Editing a nanobody against an Enterobacteriaceae histidine kinase

The target, a histidine kinase from Enterobacteriaceae or possibly one domain of it: MHSATSEEQLNEYFGQSAQTFEAERLFIHELSASLRSNQIEVTNKNLILAVIRLLETEEDVVKLDVYRSALERIVQQTPDDL

The starting binder, a nanobody: QVQLVESGGGLVQPGGSLRLSCAASGIDIRLALVGWYRQAPGKQRELVARSIHDSLIKYADSVKGRFTISRDNDKSTVYLQMNSLKPEDTAVYYCNIKDYSDYYSGPKNSWGQGTQVTVSS

The two are predicted to dock like this:
């Protein structure tokens, strides 16, 4: 336990971030598997398109947050954004 | 087939405002990465703002809090509201749309011809 910040408070901050990261990672993993099962090459471009299509039809705020976070990560990792 | 027409540029004093528009035809911008880039003389073209599906918006650090990208999907139009303009914002501003609608080809990247923004006292 840090003297200035409670261990519970620190765990809450990093726990929420870790949970978000795990949800994004699992989503990207499942999305990649779905693309492969449909014989679509798993590339950042194809992942971006797949996520955009999901954003068009999804209404669940929690799922939308995961999709948006995953999309941000993929776009940041895509070298040809120009 | 895709055509982008920018408008709204001009000469403005420091601290002033301009609103750029980019009318897109031949493309469904709901599925596209839309953005504004700028290029000052002798410099590389740089990202100013981009938006994916209304839900993810990114700004260059130099324009955060001053510029706002938006879109009207029904009118197929992308906007850039520029407030608190500075001389260093002087550049040709380009609308860019990357169409990700096809798994079997690369994104189709379209650029406008640009609109000049000049900020001068």
């Amino acid at each position: 336990m840090h003297s200035a910040t409670s261990e519970e408070q620190l765990n809450e901050y990093f726990g929420q971030s870790a949970q978000t990261f795990e949800a994004e990672r699992l989503f990207i993993h499942e999305l990649s598997a779905s693309l492969r099962s449909n014989q679509i090459e798993v590339t950042n471009k194809n992942l971006i398109l797949a996520v955009i299509r999901l954003l068009e039809t999804e209404e669940d705020v929690v799922k939308l947050d995961v999709y948006r976070s995953a999309l941000e990560r993929i776009v940041q990792q895509t070298p040809d954004d120009l | 087939q895709v055509q982008l027409v920018e408008s709204g540029g001009g000469l403005v004093q420091p601290g002033g405002s301009l609103r750029l528009s980019c009318a897109a035809s031949g493309i469904d911008i709901r599925l596209a990465l839309v953005g504004w880039y700028r290029q000052a003389p002798g410099k590389q073209r740089e990202l100013v703002a981009r938006s994916i599906h209304d839900s993810l918006i990114k700004y260059a650090d130099s324009v955060k809090g001053r510029f706002t990208i938006s879109r009207d999907n029904d009118k197929s139009t992308v906007y850039l509201q520029m407030n608190s303009l500075k001389p260093e914002d002087t550049a040709v501003y380009y609308c860019n749309i990357k169409d990700y609608s096809d798994y079997y080809s690369g994104p189709k990247n379209s650029w406008g011809q640009g609109t000049q923004v000049t900020v001068s006292s």

The site is mostly helical. It includes hydrophobic target residues such as Ile48, Leu49, Ile52 and Leu71, and charged ones such as Lys45, Arg68 and Glu72, along with a tail ending in Asp80, Asp81 and Leu82. Numbering runs sequentially along each chain and follows no antibody scheme. All structures and binding effects here are computed predictions, not laboratory measurements.

The starting nanobody, which has no reliable placement on the target, is the first working design.

Trial 1. What does valine in place of Pro107 do? This proline sits in the binder's CDR3 loop and has no assignable contacts.

Result: The edit is expected to enhance affinity and is kept. The binder now adopts a defined pose, with Val107 against target Lys45. Removing proline may let the loop bend into a more suitable shape.

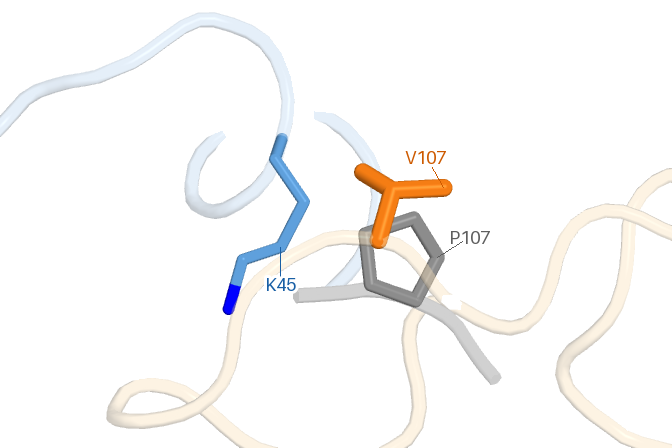
Valine in place of Pro107 beside target Lys45, with the old side chain gray, the new one orange and the target blue. Each close-up shows one of several predicted models, with close polar atoms joined by dashes; the text counts only contacts that most of the models share.

Trial 2. Binder Tyr103, in CDR3, contacts target Leu35, Ile40, Asn46, Leu49, Ala50 and Arg53, and its backbone hydrogen-bonds to Asn46. How does proline in place of Tyr103 fare?

Result: The variant ranks lower, so tyrosine stays. No dependable pose remains, probably because proline cannot cover the same broad patch and also constrains the backbone.

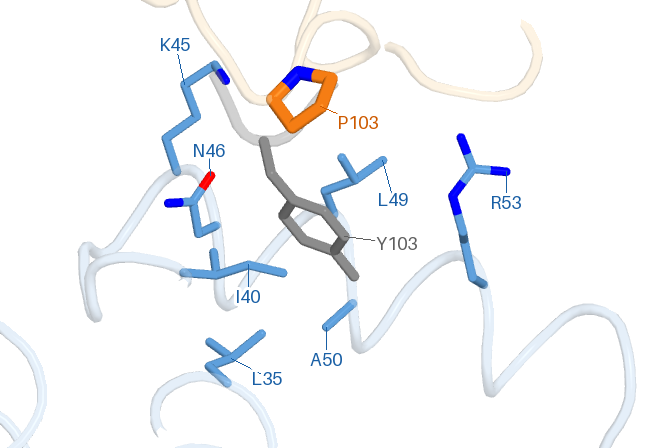
Proline in place of Tyr103, with target residues including Leu35, Asn46 and Leu49.

Trial 3. In CDR2, binder His53 rests against target Leu55. What follows from leucine in place of His53?

Result: This is a better predicted binder and becomes the working design. Leu53 also meets target Leu55, plausibly as a closer hydrophobic match. Elsewhere, binder Arg30 gains a salt bridge to target Glu56, binder Leu31 reaches the same glutamate, and framework Tyr37 meets target Asp80, while binder Ser55 leaves target Arg68.

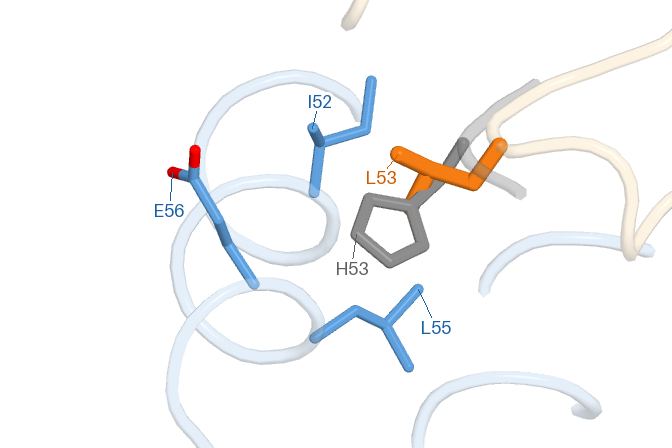
Leucine in place of His53, with target Ile52, Leu55 and Glu56.

Trial 4. Binder Leu33 in CDR1 has no steady partner, Leu56 in CDR2 touches target Arg68, Leu71 and Glu72, and the backbone of Ser101 in CDR3 hydrogen-bonds to target Arg53. What happens with phenylalanine in place of Leu33, tryptophan in place of Leu56 and glutamine in place of Ser101?

Result: The combination outperforms the working design in silico, and all three edits carry forward. Phe33 reaches target Ile48, Ile52, Leu71 and Val75, Trp56 keeps the leucine's partners, and Gln101 only grazes target Leu49 and Arg53. Salt bridges form from binder Arg50 to target Asp80 and from binder Lys58 to target Glu72, and the binder's Ser55 backbone bonds to target Arg68. Binder Arg50 and Ile52 lose contact with target Val75 and Leu71, respectively. The larger rings may cover the hydrophobic surface more fully, though this trial cannot apportion credit.

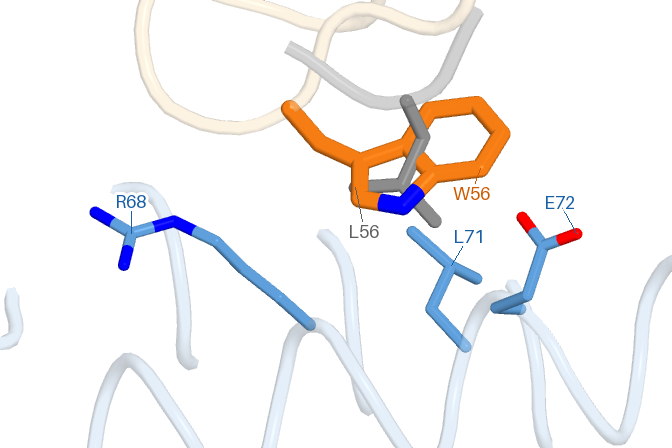
Tryptophan in place of Leu56, with target Arg68, Leu71 and Glu72.

Trial 5. Neither Ala32 in CDR1 nor Ile57 in CDR2 touches the target consistently. What is the effect of serine in place of Ala32 with threonine in place of Ile57?

Result: The pair is favored by the calculation and joins the working design. Neither new residue has a steady target partner, so the contacts do not explain the gain.

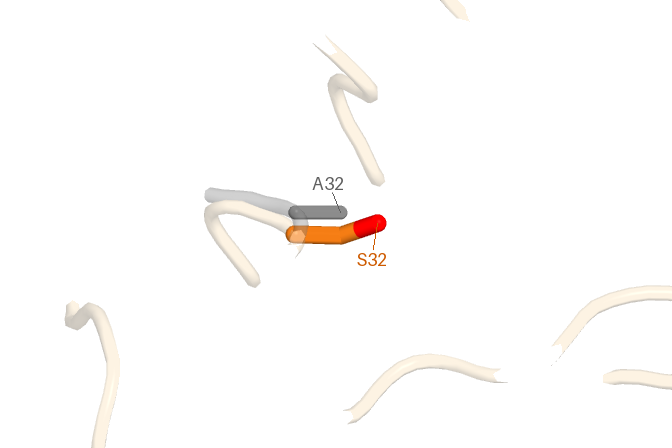
Serine in place of Ala32, with no target residue near enough to draw.

Trial 6. Binder Lys98, in CDR3, hydrogen-bonds to the backbone of target Asp80 and lies against Asp81 and Leu82. How does leucine in place of Lys98 compare?

Result: It ranks far lower and is dropped. The binder can no longer be placed reliably. Leucine has neither a side-chain hydrogen-bond donor nor a positive charge, both of which likely suit the acidic tail.

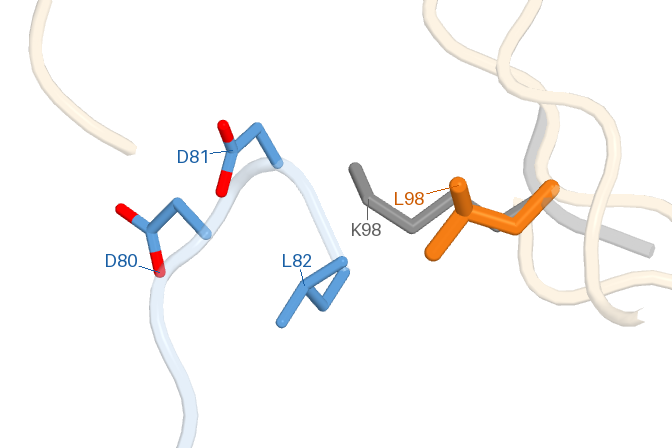
Leucine in place of Lys98, overlaid on the earlier pose with target Asp80, Asp81 and Leu82.

Trial 7. Binder Tyr103 still occupies the patch around target Leu35, Ile40 and Leu49. What about tryptophan in place of Tyr103?

Result: This edit is expected to reduce affinity greatly and is not kept. No convincing pose emerges, suggesting that an aromatic ring is not enough and that tryptophan may be too bulky here.

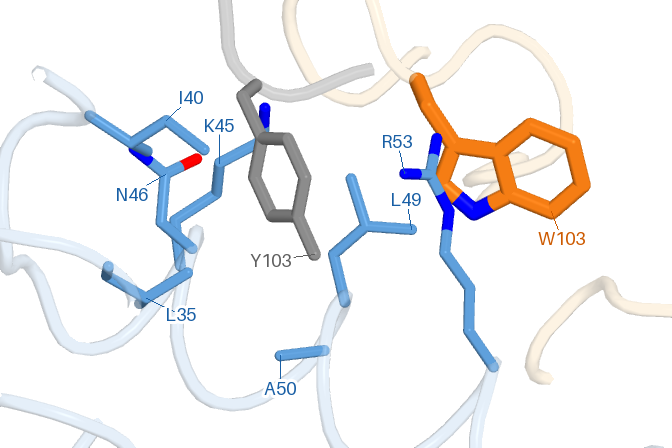
Tryptophan in place of Tyr103, overlaid on the earlier pose near target Leu35, Ile40 and Leu49.

Trial 8. Gly106 in CDR3 only brushes target Lys45. What does aspartate in place of Gly106 bring?

Result: The variant is a much poorer predicted binder, and glycine remains. Asp106 finds no steady partner, despite the lysine's opposite charge. Binder Ile52 trades target Ile52 for Leu71, and the binder's Tyr103 backbone gains a bond to target Lys45. Binder Leu53 loses target Glu56, and binder Ser55 loses its bond to target Arg68. The loop may need backbone angles that glycine adopts more easily.

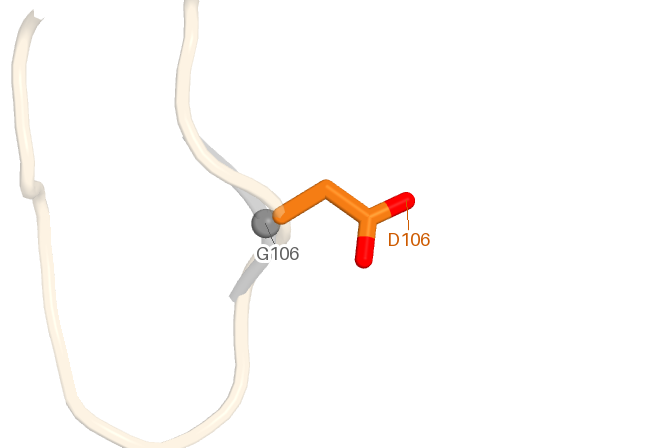
Aspartate in place of Gly106, with no target residue close enough to show.

Trial 9. Tyr100 in CDR3 nestles among target Lys45, Ile48, Leu49, Ile52 and Leu82. Its backbone hydrogen-bonds to Lys45, and its side chain to the Leu82 backbone. How does phenylalanine in place of Tyr100 perform?

Result: It is strongly disfavored by the calculation and set aside. Phe100 keeps most contacts but loses target Ile52 and the bond to Leu82. Binder Phe33 loses target Ile52 and Leu71, binder Ile52 shifts from target Ile52 to Val75, and binder Leu31 picks up target Ile52. The tyrosine hydroxyl probably ties down the tail and helps align the surrounding packing.

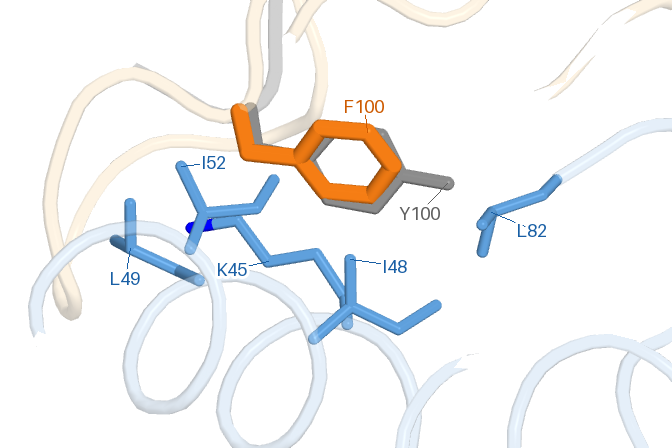
Phenylalanine in place of Tyr100, with target Lys45, Ile48, Leu49, Ile52 and Leu82.

Trial 10. In CDR1, Leu31 touches target Glu56 and Phe33 touches target Ile48, Ile52 and Leu71, while binder Tyr103 fills its usual patch. What comes of arginine in place of Leu31, valine in place of Phe33 and phenylalanine in place of Tyr103?

Result: The set underperforms by a wide margin in silico and is discarded. Its placement is uncertain. A smaller side chain at 33, the missing hydroxyl at 103 or the new charge at 31 could each contribute.

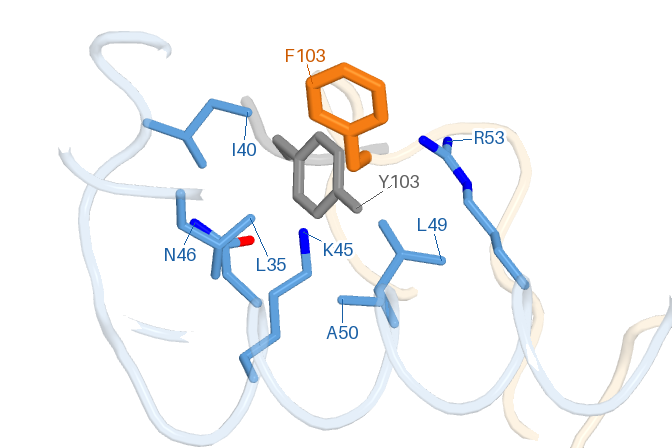
Phenylalanine in place of Tyr103, superimposed on the earlier pose near target Leu35, Asn46 and Arg53.

Trial 11. In CDR2, Trp56 lies against target Arg68, Leu71 and Glu72, and Lys58 pairs with that glutamate. Binder Tyr103 contacts the patch around target Leu49. How do tyrosine in place of Trp56, tyrosine in place of Lys58 and serine in place of Tyr103 fare together?

Result: They rank far lower, and none is retained. There is no trustworthy pose to inspect. Losing a salt bridge while shrinking two packing side chains is a plausible cause, but the effects cannot be separated.

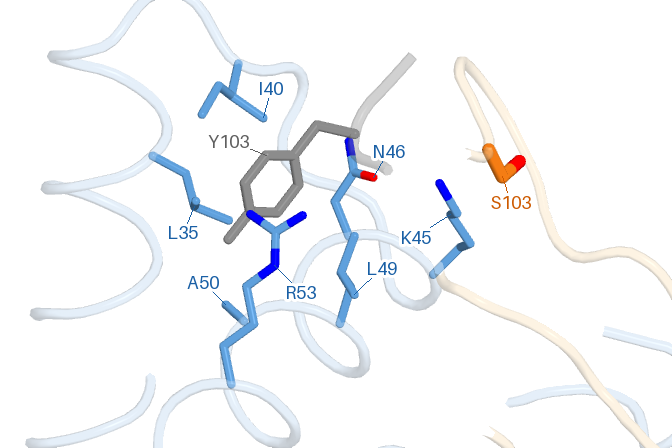
Serine in place of Tyr103, overlaid on the earlier pose near target Ile40, Asn46 and Leu49.

Trial 12. Binder Tyr100 and Val107 both touch target Lys45 and Leu82, and binder Tyr103 reaches target Leu49 and Arg53. What happens with isoleucine in place of Tyr100, arginine in place of Tyr103 and lysine in place of Val107?

Result: These edits are expected to reduce affinity sharply, so the working design stands. The variant finds no settled position. It loses two rings and adds positive charge near target Lys45 and Arg53, either of which might be responsible.

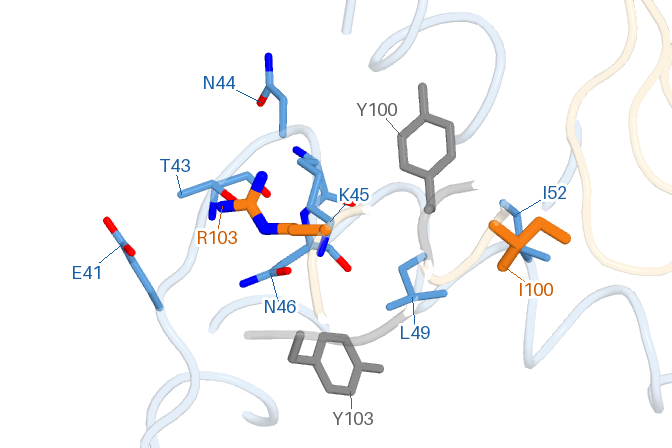
Arginine in place of Tyr103 and isoleucine in place of Tyr100, overlaid on the earlier pose near target Lys45, Asn46, Leu49 and Ile52.

Trial 13. Arg50 in CDR2 forms a salt bridge with target Asp80. What does phenylalanine in place of Arg50 do?

Result: The calculation strongly disfavors it, and arginine stays. Phe50 makes no lasting target contact, and binder Phe33 loses target Ile48, Ile52 and Leu71. Binder Ile52 gains target Leu71, and binder Asn109 bonds to the target's Leu82 backbone. The salt bridge may help hold the hydrophobic surfaces together.

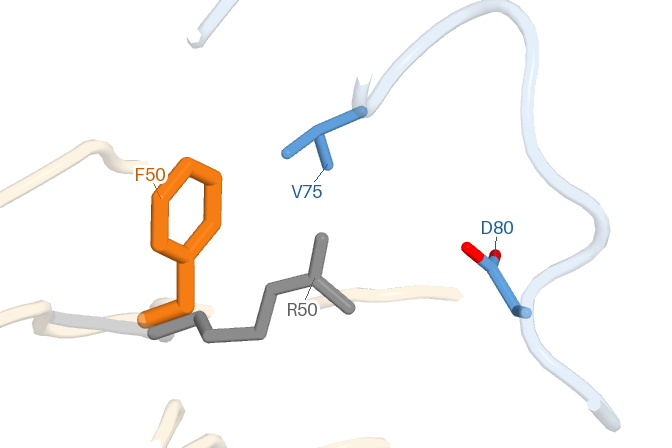
Phenylalanine in place of Arg50, with target Val75 and Asp80.

Trial 14. Binder Trp56 spans target Arg68, Leu71 and Glu72. How does leucine in place of Trp56, restoring the starting residue, compare?

Result: The reversal gives a far poorer predicted binder and is not adopted. Leu56 touches only target Leu71, which binder Ile52 now also meets. The binder loses the Ser55 bond to target Arg68, the Lys58 salt bridge to target Glu72 and the Tyr100 contact with target Ile52. This isolates one edit from trial 4 and suggests that, in the present design, the broad ring supports neighboring contacts.

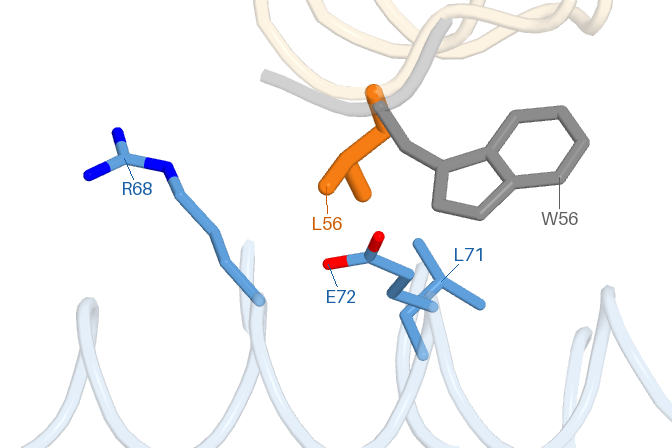
Leucine in place of Trp56, with the old binder laid onto the new pose beside target Arg68, Leu71 and Glu72.

Trial 15. In CDR3, Tyr103 covers the patch around target Leu49, and the Ser105 backbone hydrogen-bonds to target Lys45. What follows from isoleucine in place of Tyr103 with arginine in place of Ser105?

Result: The pair ranks much lower and is left behind. No clear binding arrangement is predicted. Branched isoleucine may fit poorly where a flat ring sat, or arginine may be repelled by target Lys45.

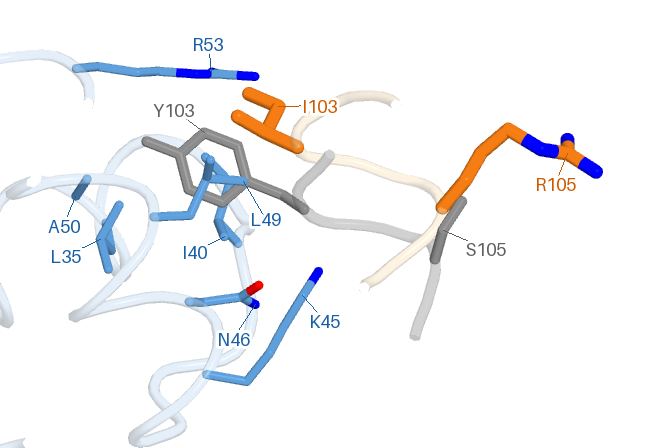
Isoleucine in place of Tyr103 and arginine in place of Ser105, overlaid on the earlier pose near target Ile40, Lys45 and Leu49.

Trial 16. Binder Tyr103 makes extensive contact around target Asn46 and Leu49, whereas its neighbor Tyr104 just skims target Ile40 and Lys45. What about histidine in place of Tyr103 with phenylalanine in place of Tyr104?

Result: The variant greatly underperforms in silico, leaving the working design unchanged. Its pose is unresolved. The smaller, more polar histidine may cover the patch poorly, although the edit at 104 could also matter.

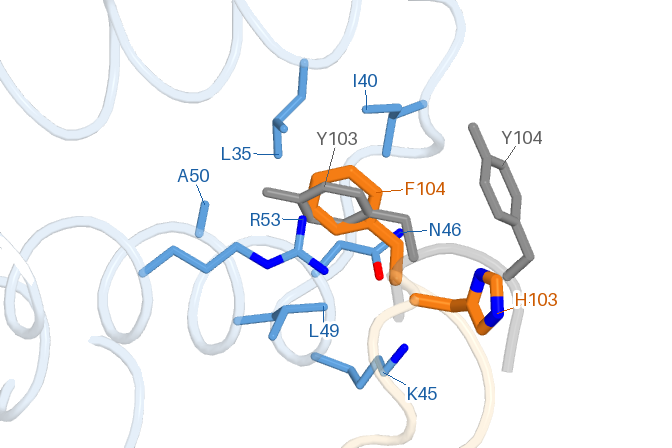
Histidine in place of Tyr103 and phenylalanine in place of Tyr104, overlaid on the earlier pose near target Ile40, Lys45, Asn46 and Leu49.

The best design overall is the one from trial 5: QVQLVESGGGLVQPGGSLRLSCAASGIDIRLSFVGWYRQAPGKQRELVARSILDSWTKYADSVKGRFTISRDNDKSTVYLQMNSLKPEDTAVYYCNIKDYQDYYSGVKNSWGQGTQVTVSS

It differs from the start by Ser32, Phe33, Leu53, Trp56, Thr57, Gln101 and Val107. It ranks far higher than the starting nanobody, and its interface is predicted with moderate confidence.

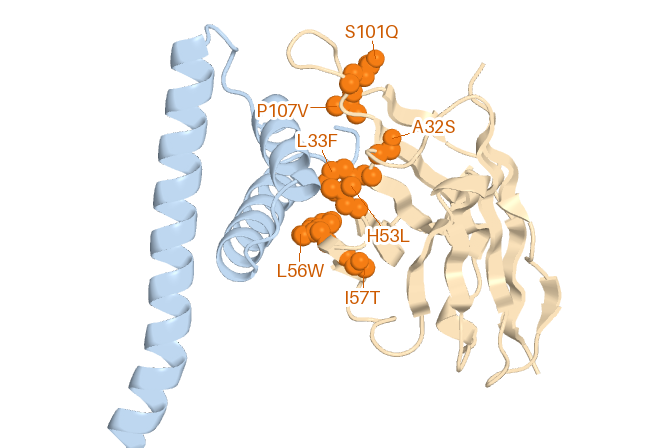
The whole final complex, with the target pale blue, the binder pale orange and side chains that differ from the start as orange spheres.

Against this target, the predictions favor aromatic and hydrophobic side chains on the helices, flanked by matched charges. In CDR3 they favor tyrosine at 100, which links a helix to the tail, and tyrosine at 103, where every variant carrying a replacement ranks lower. They also prefer glycine at 106 and valine at 107. In CDR2 they favor leucine at 53 and a broad tryptophan at 56. Binder Phe33 adds hydrophobic contact, though it is never tested alone. The acidic tail appears to want the binder's positive Arg50 and Lys98, and binder Lys58 similarly complements target Glu72, with less direct support.

The predictions argue against making binder positions 50 or 98 hydrophobic, shrinking Trp56 to leucine, or putting aspartate at 106. They also caution against treating aromatic residues as interchangeable, since both phenylalanine at 100 and tryptophan at 103 are expected to reduce affinity greatly.